Designing an antibody Fv against a halobacterial output domain-containing protein

This site, on an archaeal halobacterial output domain-containing protein, mixes greasy helix and strand surfaces with acidic and basic side chains. A binder must cover the nonpolar patches while leaving the charges partnered or in water. Every structure and binding outcome here is computed, and none is measured.

Target sequence: MSQHQDNELEKTPGYTTETELVRRYDRPVKVSDAVTSTVTEAIDQWSELSTSPPLWEFVDADKLDGLFKTKANDDSTFRPSVEFNFQGCRVVVLYGPSIRVIIDRYP

Starting Fv: VH: QVQLQQPGAELVKPGASVRLSCKASGYNFLSYNIYWVRQRPGQGLQSIGGIQPFTEIINFNERFKTKATLTVDKSSSIAYLQLNSLTSEDSAVYYCTRGIYEDPSIYFDYWGQGTLVTVSA VL: DIQMTQTTSSLSASLGDRVTISCRASQDIRNYLNWYQQKPDGTVKLLIYYTSNLHSGVSSRFSGSGSGTDYSLTIKNLEQEDIATYFCQQSVTTPATFGGGTKLEIK

The predicted pose of the binder on its target:
């Protein structure tokens, strides 16, 4: 029938531009793993980034995971979020129907 | 009703430190970021930095990294800004405000009334 | 840091007038531009976020527009309560930076 409803388009997790990398992760997901995966892609894509110093020197992974597990996240009008710097990039983590990780290359 | 309560004024001597408080109520304190903004007399607004109260992850305006310390008391729902080695240039109104991320843009939806810090011998 | 410029530091208008307050960024801020009102008593509130979105409870007499580096706030049918200083603020980079403000007085 129609290939216009190709599931590959519905599975696209985010987008990448010259300055932004955005990825979405369906819950349940360990937020620290989502951030690691997104940062790894950014390091692979942008030559000014590297694995040293390590990502988790900049932020406490256990506390990050804890924020996005709280019962208070049931408030449909509020979304927990956090922002930090990684090697000059702005990293933003947002709660929602999926977990969104945004890396802005030139903040 | 979201409220951020700040004391009205602090009078401090040069060289001292002061710790400004911001008492949050009417919402889940641990879930929202708190930011601090300075306004010197007759001037505009200048961001100091923000803290996520549960994780205690901080993002600073680098100009304030040595002048200011951001902390929270989770159980009391209080955010703190400590200012060190005060000079007359630190005399200003200091606001706390709640930060909201929407479509990766931050905006400040509720503000405290501000604390006037006067640094005077 | 991104510099935000409001070249008009003060303006005077009559009740019922329409005014436009301008804001210019030192570089493209991709519509990540907010407007705040500071009353004479120091009280600050959000008016508009992301260039044109009216914050909950804000009068529809306020509107925002712009793109790239040039943004504006329009207030129509001026009322006595509109006496305030208006600040633009960019949210595309850290630190968030504000314009110098435009003080509005009613003749």
């Amino acid at each position: 029938m129609s290939q216009h409803q190709d599931n590959e388009l519905e599975k696209t997790p985010g987008y990448t531009t010259e300055t932004e990398l955005v990825r979405r992760y369906d819950r349940p997901v360990k937020v620290s793993d989502a951030v690691t995966s997104t940062v790894t892609e950014a390091i692979d894509q942008w030559s000014e980034l590297s694995t040293s110093p390590p990502l988790w020197e900049f932020v406490d992974a256990d506390k990050l995971d804890g924020l996005f597990k709280t019962k208070a996240n049931d408030d449909s009008t509020f979304r927990p979020s956090v922002e930090f710097n990684f090697q000059g990039c702005r990293v933003v983590v947002l709660y929602g129907p999926s977990i969104r990780v945004i890396i802005d290359r030139y903040p | 009703q979201v409220q951020l309560q700040q004391p009205g004024a602090e009078l401090v001597k040069p060289g001292a430190s002061v710790r400004l408080s911001c008492k949050a109520s009417g919402y889940n304190f641990l879930s929202y970021n708190i930011y601090w903004v300075r306004q010197r007399p007759g001037q505009g607004l200048q961001s100091i930095g923000g803290i996520q109260p549960f994780t205690e992850i901080i993002n600073f305006n680098e100009r304030f990294k040595t002048k200011a310390t951001l902390t929270v008391d989770k159980s009391s729902s209080i955010a703190y800004l400590q200012l060190n080695s005060l000079t007359s240039e630190d005399s200003a109104v200091y606001y706390c405000t709640r930060g909201i991320y929407e479509d990766p843009s931050i905006y400040f939806d509720y503000w405290g009334q501000g604390t006037l810090v006067t640094v005077s011998a | 840091d991104i510099q935000m410029t409001q070249t008009t530091s003060s303006l005077s208008a009559s009740l019922g007038d329409r005014v436009t307050i301008s804001c210019r960024a030192s570089q493209d801020i991709r519509n990540y531009l907010n407007w705040y009102q500071q009353k004479p008593d120091g009280t600050v509130k959000l008016l508009i976020y992301y260039t044109s979105n009216l914050h909950s409870g804000v009068s529809s007499r306020f509107s925002g527009s712009g793109s790239g580096t040039d943004y504006s706030l329009t207030i129509k049918n001026l009322e006595q309560e509109d006496i305030a200083t208006y600040f633009c603020q960019q949210s595309v980079t850290t630190p968030a930076t504000f314009g110098g403000g435009t003080k509005l007085e009613i003749k």

H: and L: mark the binder's heavy and light chains, and unprefixed residues belong to the target. Numbering is sequential along each chain. Each trial alters the incumbent, the best design so far.

1. Tighter or looser binding after H:N33Y + H:F54H + H:Y101G? Far looser, by prediction. In the incumbent, H:Asn33 in CDR-H1 hydrogen-bonds to Ser81, H:Phe54 in CDR-H2 lies against helical Lys63, Gly66 and Leu67, and H:Tyr101 in CDR-H3 covers Val92 and Leu94. The variant cannot be placed reliably. Lost hydrogen bonds and nonpolar cover could both matter, but no single swap can be blamed.

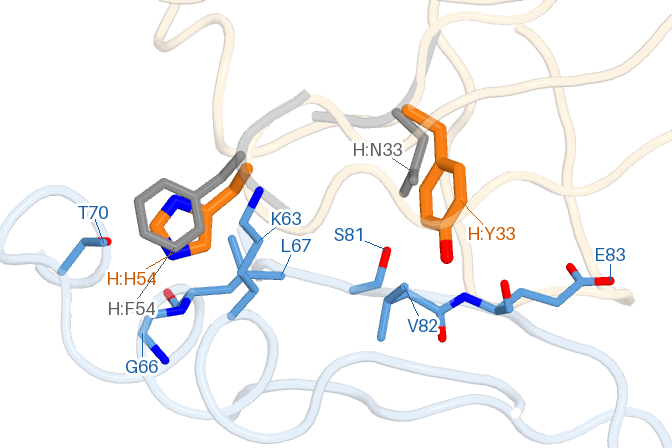
H:F54H and H:N33Y are laid onto the earlier pose near Lys63, Leu67 and Ser81, with old side chains gray, new ones orange and target residues blue. Dashes in these pictures mark polar contacts in a single prediction; only those that persist from model to model count as bonds in the text.

2. The H:Q52F variant binds better than the incumbent: agree or disagree? Disagree; it is predicted to bind far worse. H:Gln52 in CDR-H2 rests against Leu67 and Val82. Those greasy neighbours might seem to invite phenylalanine, yet no dependable pose emerges, perhaps because a rigid ring cannot fit where flexible glutamine does.

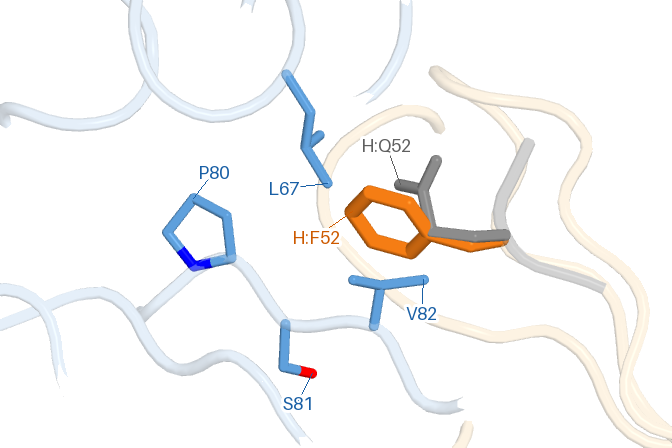
H:Q52F is laid onto the earlier pose beside Leu67 and Val82.

3. If I introduce H:E56F, does binding go down? Yes, predicted binding drops. H:Glu56 in CDR-H2 only grazes Lys63, and the variant has no convincing placement. An aromatic ring may be ill suited to this peripheral, probably water-exposed position.

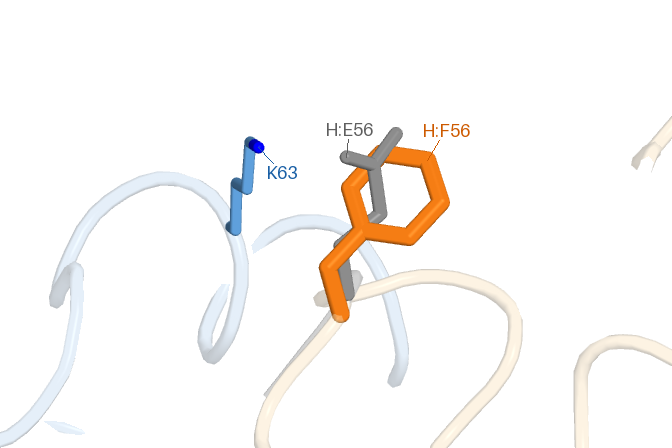
H:E56F is shown with Lys63.

4. How does H:E56K affect recognition of the target? Predicted recognition improves, and this variant becomes the incumbent. Lysine, like glutamate, hardly meets Lys63, so local contacts do not explain the gain. The pose shifts: H:Ser31 gains a hydrogen bond to the Thr77 backbone and H:Phe54 reaches Thr70 and Phe78, while H:Asn33 loses a bond to Ser81 and H:Gln52 leaves Leu67 and Val82.

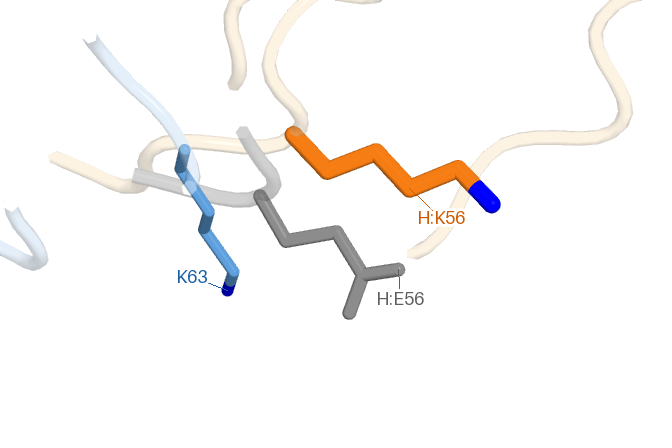
H:E56K is shown with Lys63.

5. Is H:F54L + H:Y101W + L:D28E worth pursuing? No, it is expected to bind worse. H:Leu54 keeps Leu67 but gives up Gly66, Thr70 and Phe78. H:Trp101 still covers Val92 and Leu94, trading Ile102 for Ser81 and Arg90, while L:Glu28 in CDR-L1 preserves a backbone hydrogen bond to Tyr106. Reduced helix cover is a plausible cause, though the swaps are not separated.

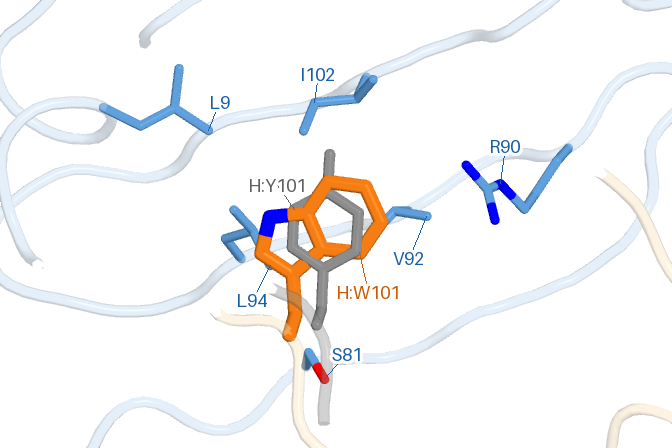
H:Y101W is shown among Ser81, Arg90, Val92, Leu94 and Ile102.

6. Tighter or looser after H:Y35F + H:F54Y + H:Y101V? Much looser in the model, with no trustworthy pose. H:Tyr35 in CDR-H1 loses the hydroxyl that can bond to Glu83, H:Phe54 acquires one beside the helix, and valine probably lacks the reach of H:Tyr101 across Val92, Leu94 and Ile102. Any of these could contribute.

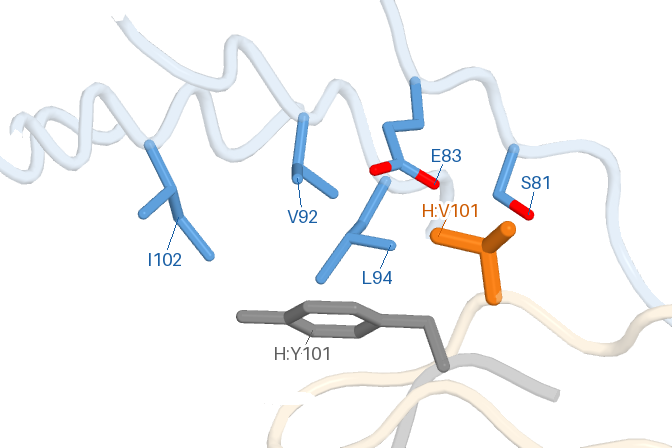
H:Y101V is shown with Glu83, Val92, Leu94 and Ile102.

7. H:T55M makes a better binder: agree or disagree? Disagree; computed binding is worse. H:Thr55 in CDR-H2 touches Leu67, whereas the longer methionine also reaches Lys63, Leu64 and Val82. However, the pose shifts, parting H:Phe54 from Thr70 and Phe78, and H:Ser31 from Thr77. Even with new bonds from H:Tyr32 to the target backbone, the added bulk seems to cost more than it earns.

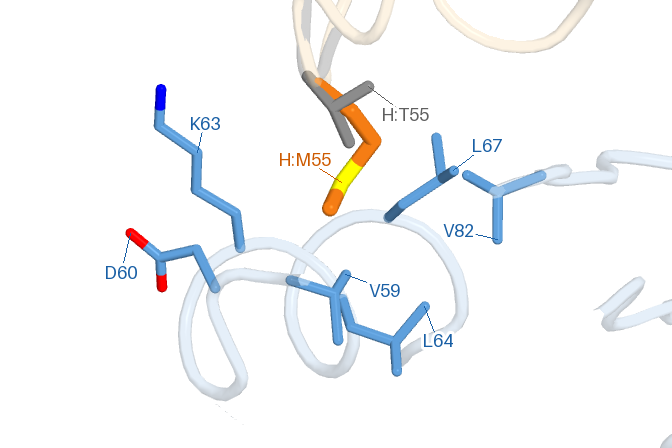
H:T55M is shown near Lys63, Leu64, Leu67 and Val82, with the old binder laid onto the new pose.

8. If I introduce H:Y101L, does binding go down? Yes, it is predicted to fall steeply. Tyrosine lies across Val92, Leu94 and Ile102, but leucine sits by Ser81, Val82 and Glu83 in a shifted pose. Greasiness alone appears insufficient: this strand surface probably favors a long, flat ring.

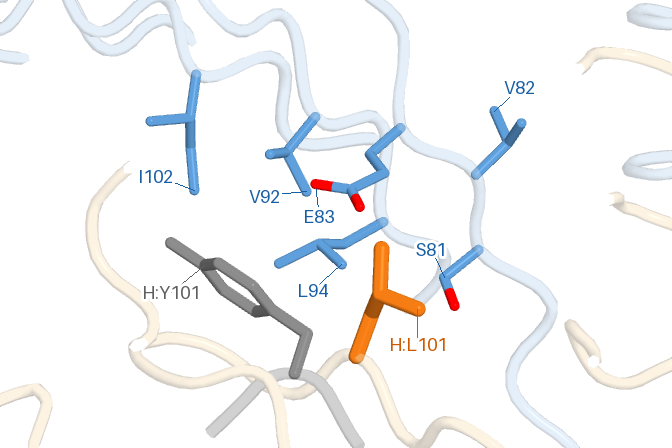
H:Y101L is shown with Ser81, Val82, Glu83, Val92 and Leu94.

9. What does H:S31A do to recognition? Modelled recognition suffers greatly. H:Ser31 in CDR-H1 hydrogen-bonds to the Thr77 backbone, while alanine, lacking the hydroxyl, simply leans on Phe78. The binder moves and H:Phe54 loses Thr70 and Phe78, suggesting that this small polar side chain helps position the neighbouring loops.

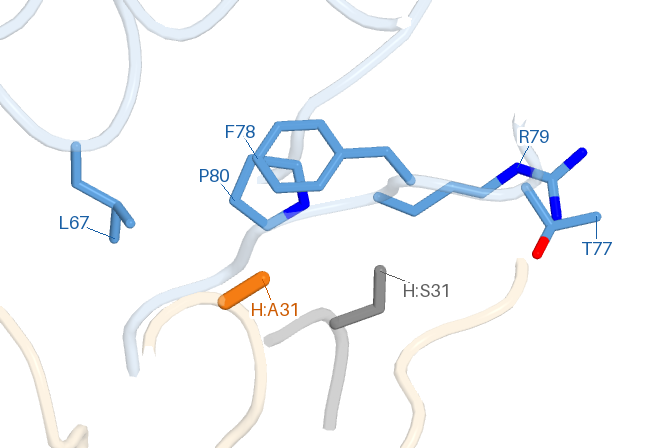
H:S31A is shown near Thr77, Phe78 and Pro80.

10. Is H:F54Y alone worth pursuing? No, its predicted binding is far worse. H:Phe54 nestles among Gly66, Leu67, Thr70 and Phe78, and the tyrosine variant finds no reliable pose. The added hydroxyl may crowd this patch or be buried without a partner.

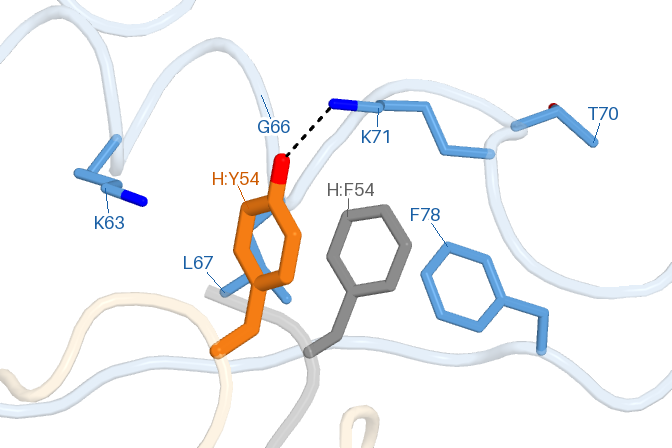
H:F54Y is shown with Gly66, Leu67, Thr70 and Phe78.

11. Tighter or looser after H:P104I? Tighter, by prediction, and the swap joins H:E56K in the incumbent. H:Pro104 in CDR-H3 scarcely reaches Arg90. Isoleucine fits against Arg90, Val92, Ile102 and Asp104, and its backbone hydrogen-bonds to Arg90. A branched nonpolar side chain on a freer backbone plausibly fills unused space. Nearby, H:Tyr101 gives up Ile102 and replaces H:Tyr35 in bonding to Glu83.

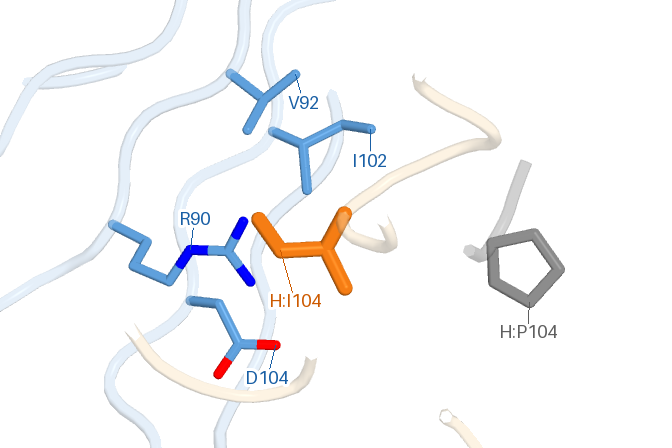
H:P104I is shown with Arg90, Val92, Ile102 and Asp104, the old binder laid onto the new pose.

12. H:T55I + H:D103G + L:D28N beats the incumbent: agree or disagree? Disagree; predicted binding is about equal, so the incumbent stays. H:Ile55 keeps Lys63 and exchanges Leu67 for Leu64. Glycine removes the CDR-H3 salt bridge from H:Asp103 to Arg100, and L:Asn28 loses the bond to Tyr106. New hydrogen bonds from H:Ser31 and H:Asn33 to Ser81 may compensate, or the lost contacts may be worth little.

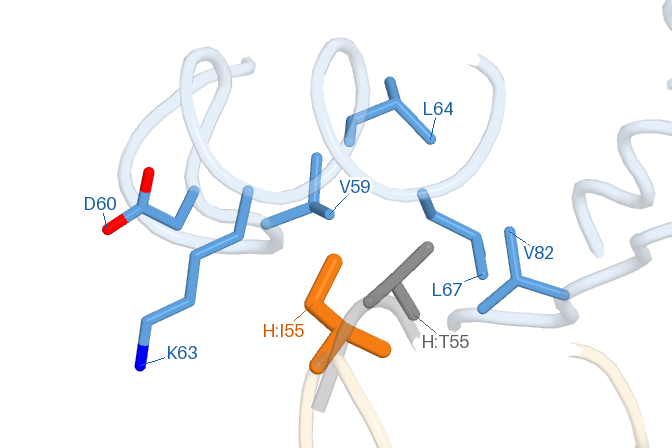
H:T55I is shown near Lys63, Leu64 and Leu67.

13. If I introduce L:T94V, does binding go down? No, it holds steady in the model, and the swap is not kept. L:Thr94 in CDR-L3 hydrogen-bonds to Glu83 and Arg90, whereas the similarly shaped valine just rests on Arg90. Those bonds may barely repay the cost of displacing water.

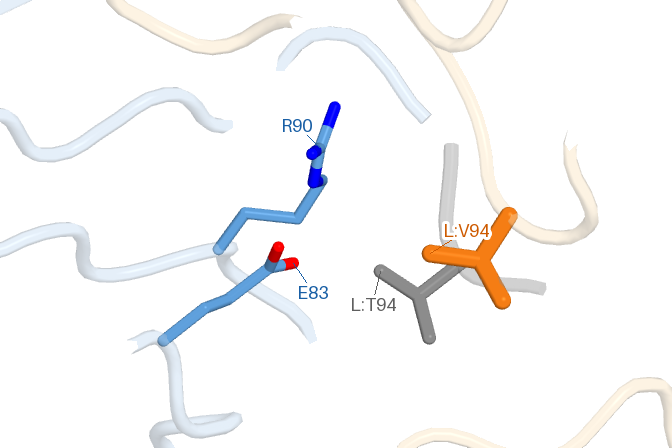
L:T94V is shown with Glu83 and Arg90.

14. How does L:D28Y affect recognition? Predicted recognition looks essentially the same, leaving the incumbent in place. Both residues bond to Tyr106 through their backbone, which may explain why such different side chains serve equally.

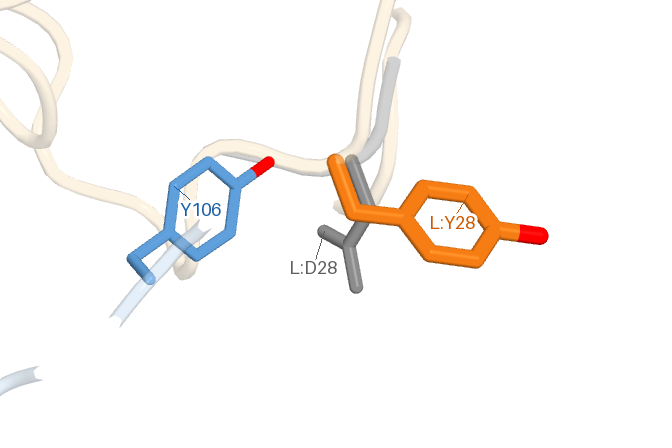
L:D28Y is shown beside Tyr106, with the old binder laid onto the new pose.

15. Is H:N28D + L:Y32R + L:N53L worth pursuing? Yes, it is predicted to bind better and becomes the incumbent. Neither original light-chain residue has a consistent target contact. Now L:Arg32 in CDR-L1 forms a salt bridge with Glu20, and L:Leu53 in CDR-L2 meets Gln5. H:Asp28 in CDR-H1 stays marginal, brushing Phe78, while H:Asp103 loses its Arg100 bridge and lies near the like-charged Glu20. The new light-chain contacts plausibly outweigh that, but no swap is tested alone.

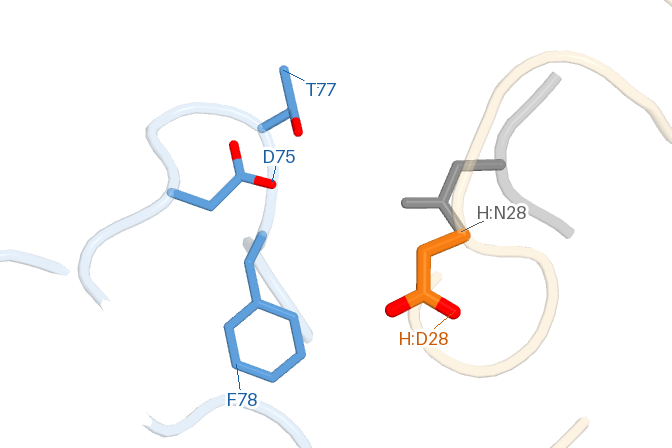
H:N28D is shown with Asp75, Thr77 and Phe78.

The best design overall carries H:N28D + H:E56K + H:P104I + L:Y32R + L:N53L. It is predicted to bind far better than the start, with a confidently modelled interface.

Final Fv: VH: QVQLQQPGAELVKPGASVRLSCKASGYDFLSYNIYWVRQRPGQGLQSIGGIQPFTKIINFNERFKTKATLTVDKSSSIAYLQLNSLTSEDSAVYYCTRGIYEDISIYFDYWGQGTLVTVSA VL: DIQMTQTTSSLSASLGDRVTISCRASQDIRNRLNWYQQKPDGTVKLLIYYTSLLHSGVSSRFSGSGSGTDYSLTIKNLEQEDIATYFCQQSVTTPATFGGGTKLEIK

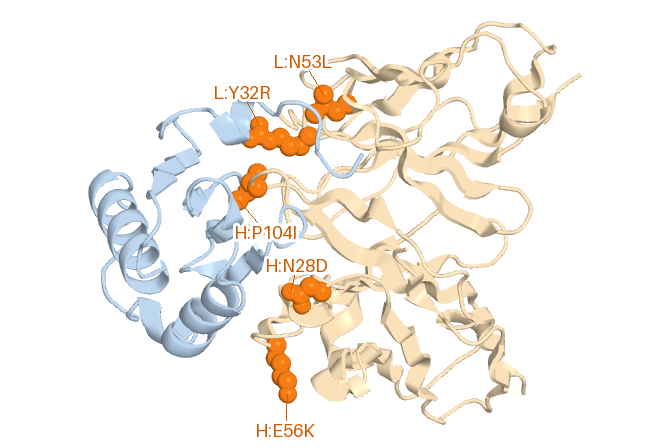
The final complex shows the target in pale blue and the binder in pale orange, with side chains that differ from the start as orange spheres.

The predictions favor well-fitted nonpolar cover in two places. On the helix, H:Phe54 lies against Lys63, Gly66 and Leu67, flanked by flexible H:Gln52 and compact H:Thr55. On the strands, aromatic H:Tyr101 and branched H:Ile104 cover Val92, Leu94 and Ile102. Small polar H:Ser31 and H:Asn33 bond to the Ser81 backbone in the final model. Positive charge appears to suit the acidic edge, where L:Arg30 pairs with Glu20 and Asp104, and L:Arg32 with Glu20. H:Lys56 is also favored, for reasons its contacts do not reveal.

The predictions argue against phenylalanine in place of H:Gln52 or H:Glu56, a hydroxyl on H:Phe54, methionine for H:Thr55, leucine for H:Tyr101 and alanine for H:Ser31. L:Asp28 and L:Thr94 look more forgiving, but around the helix even a small addition of bulk can cost predicted binding.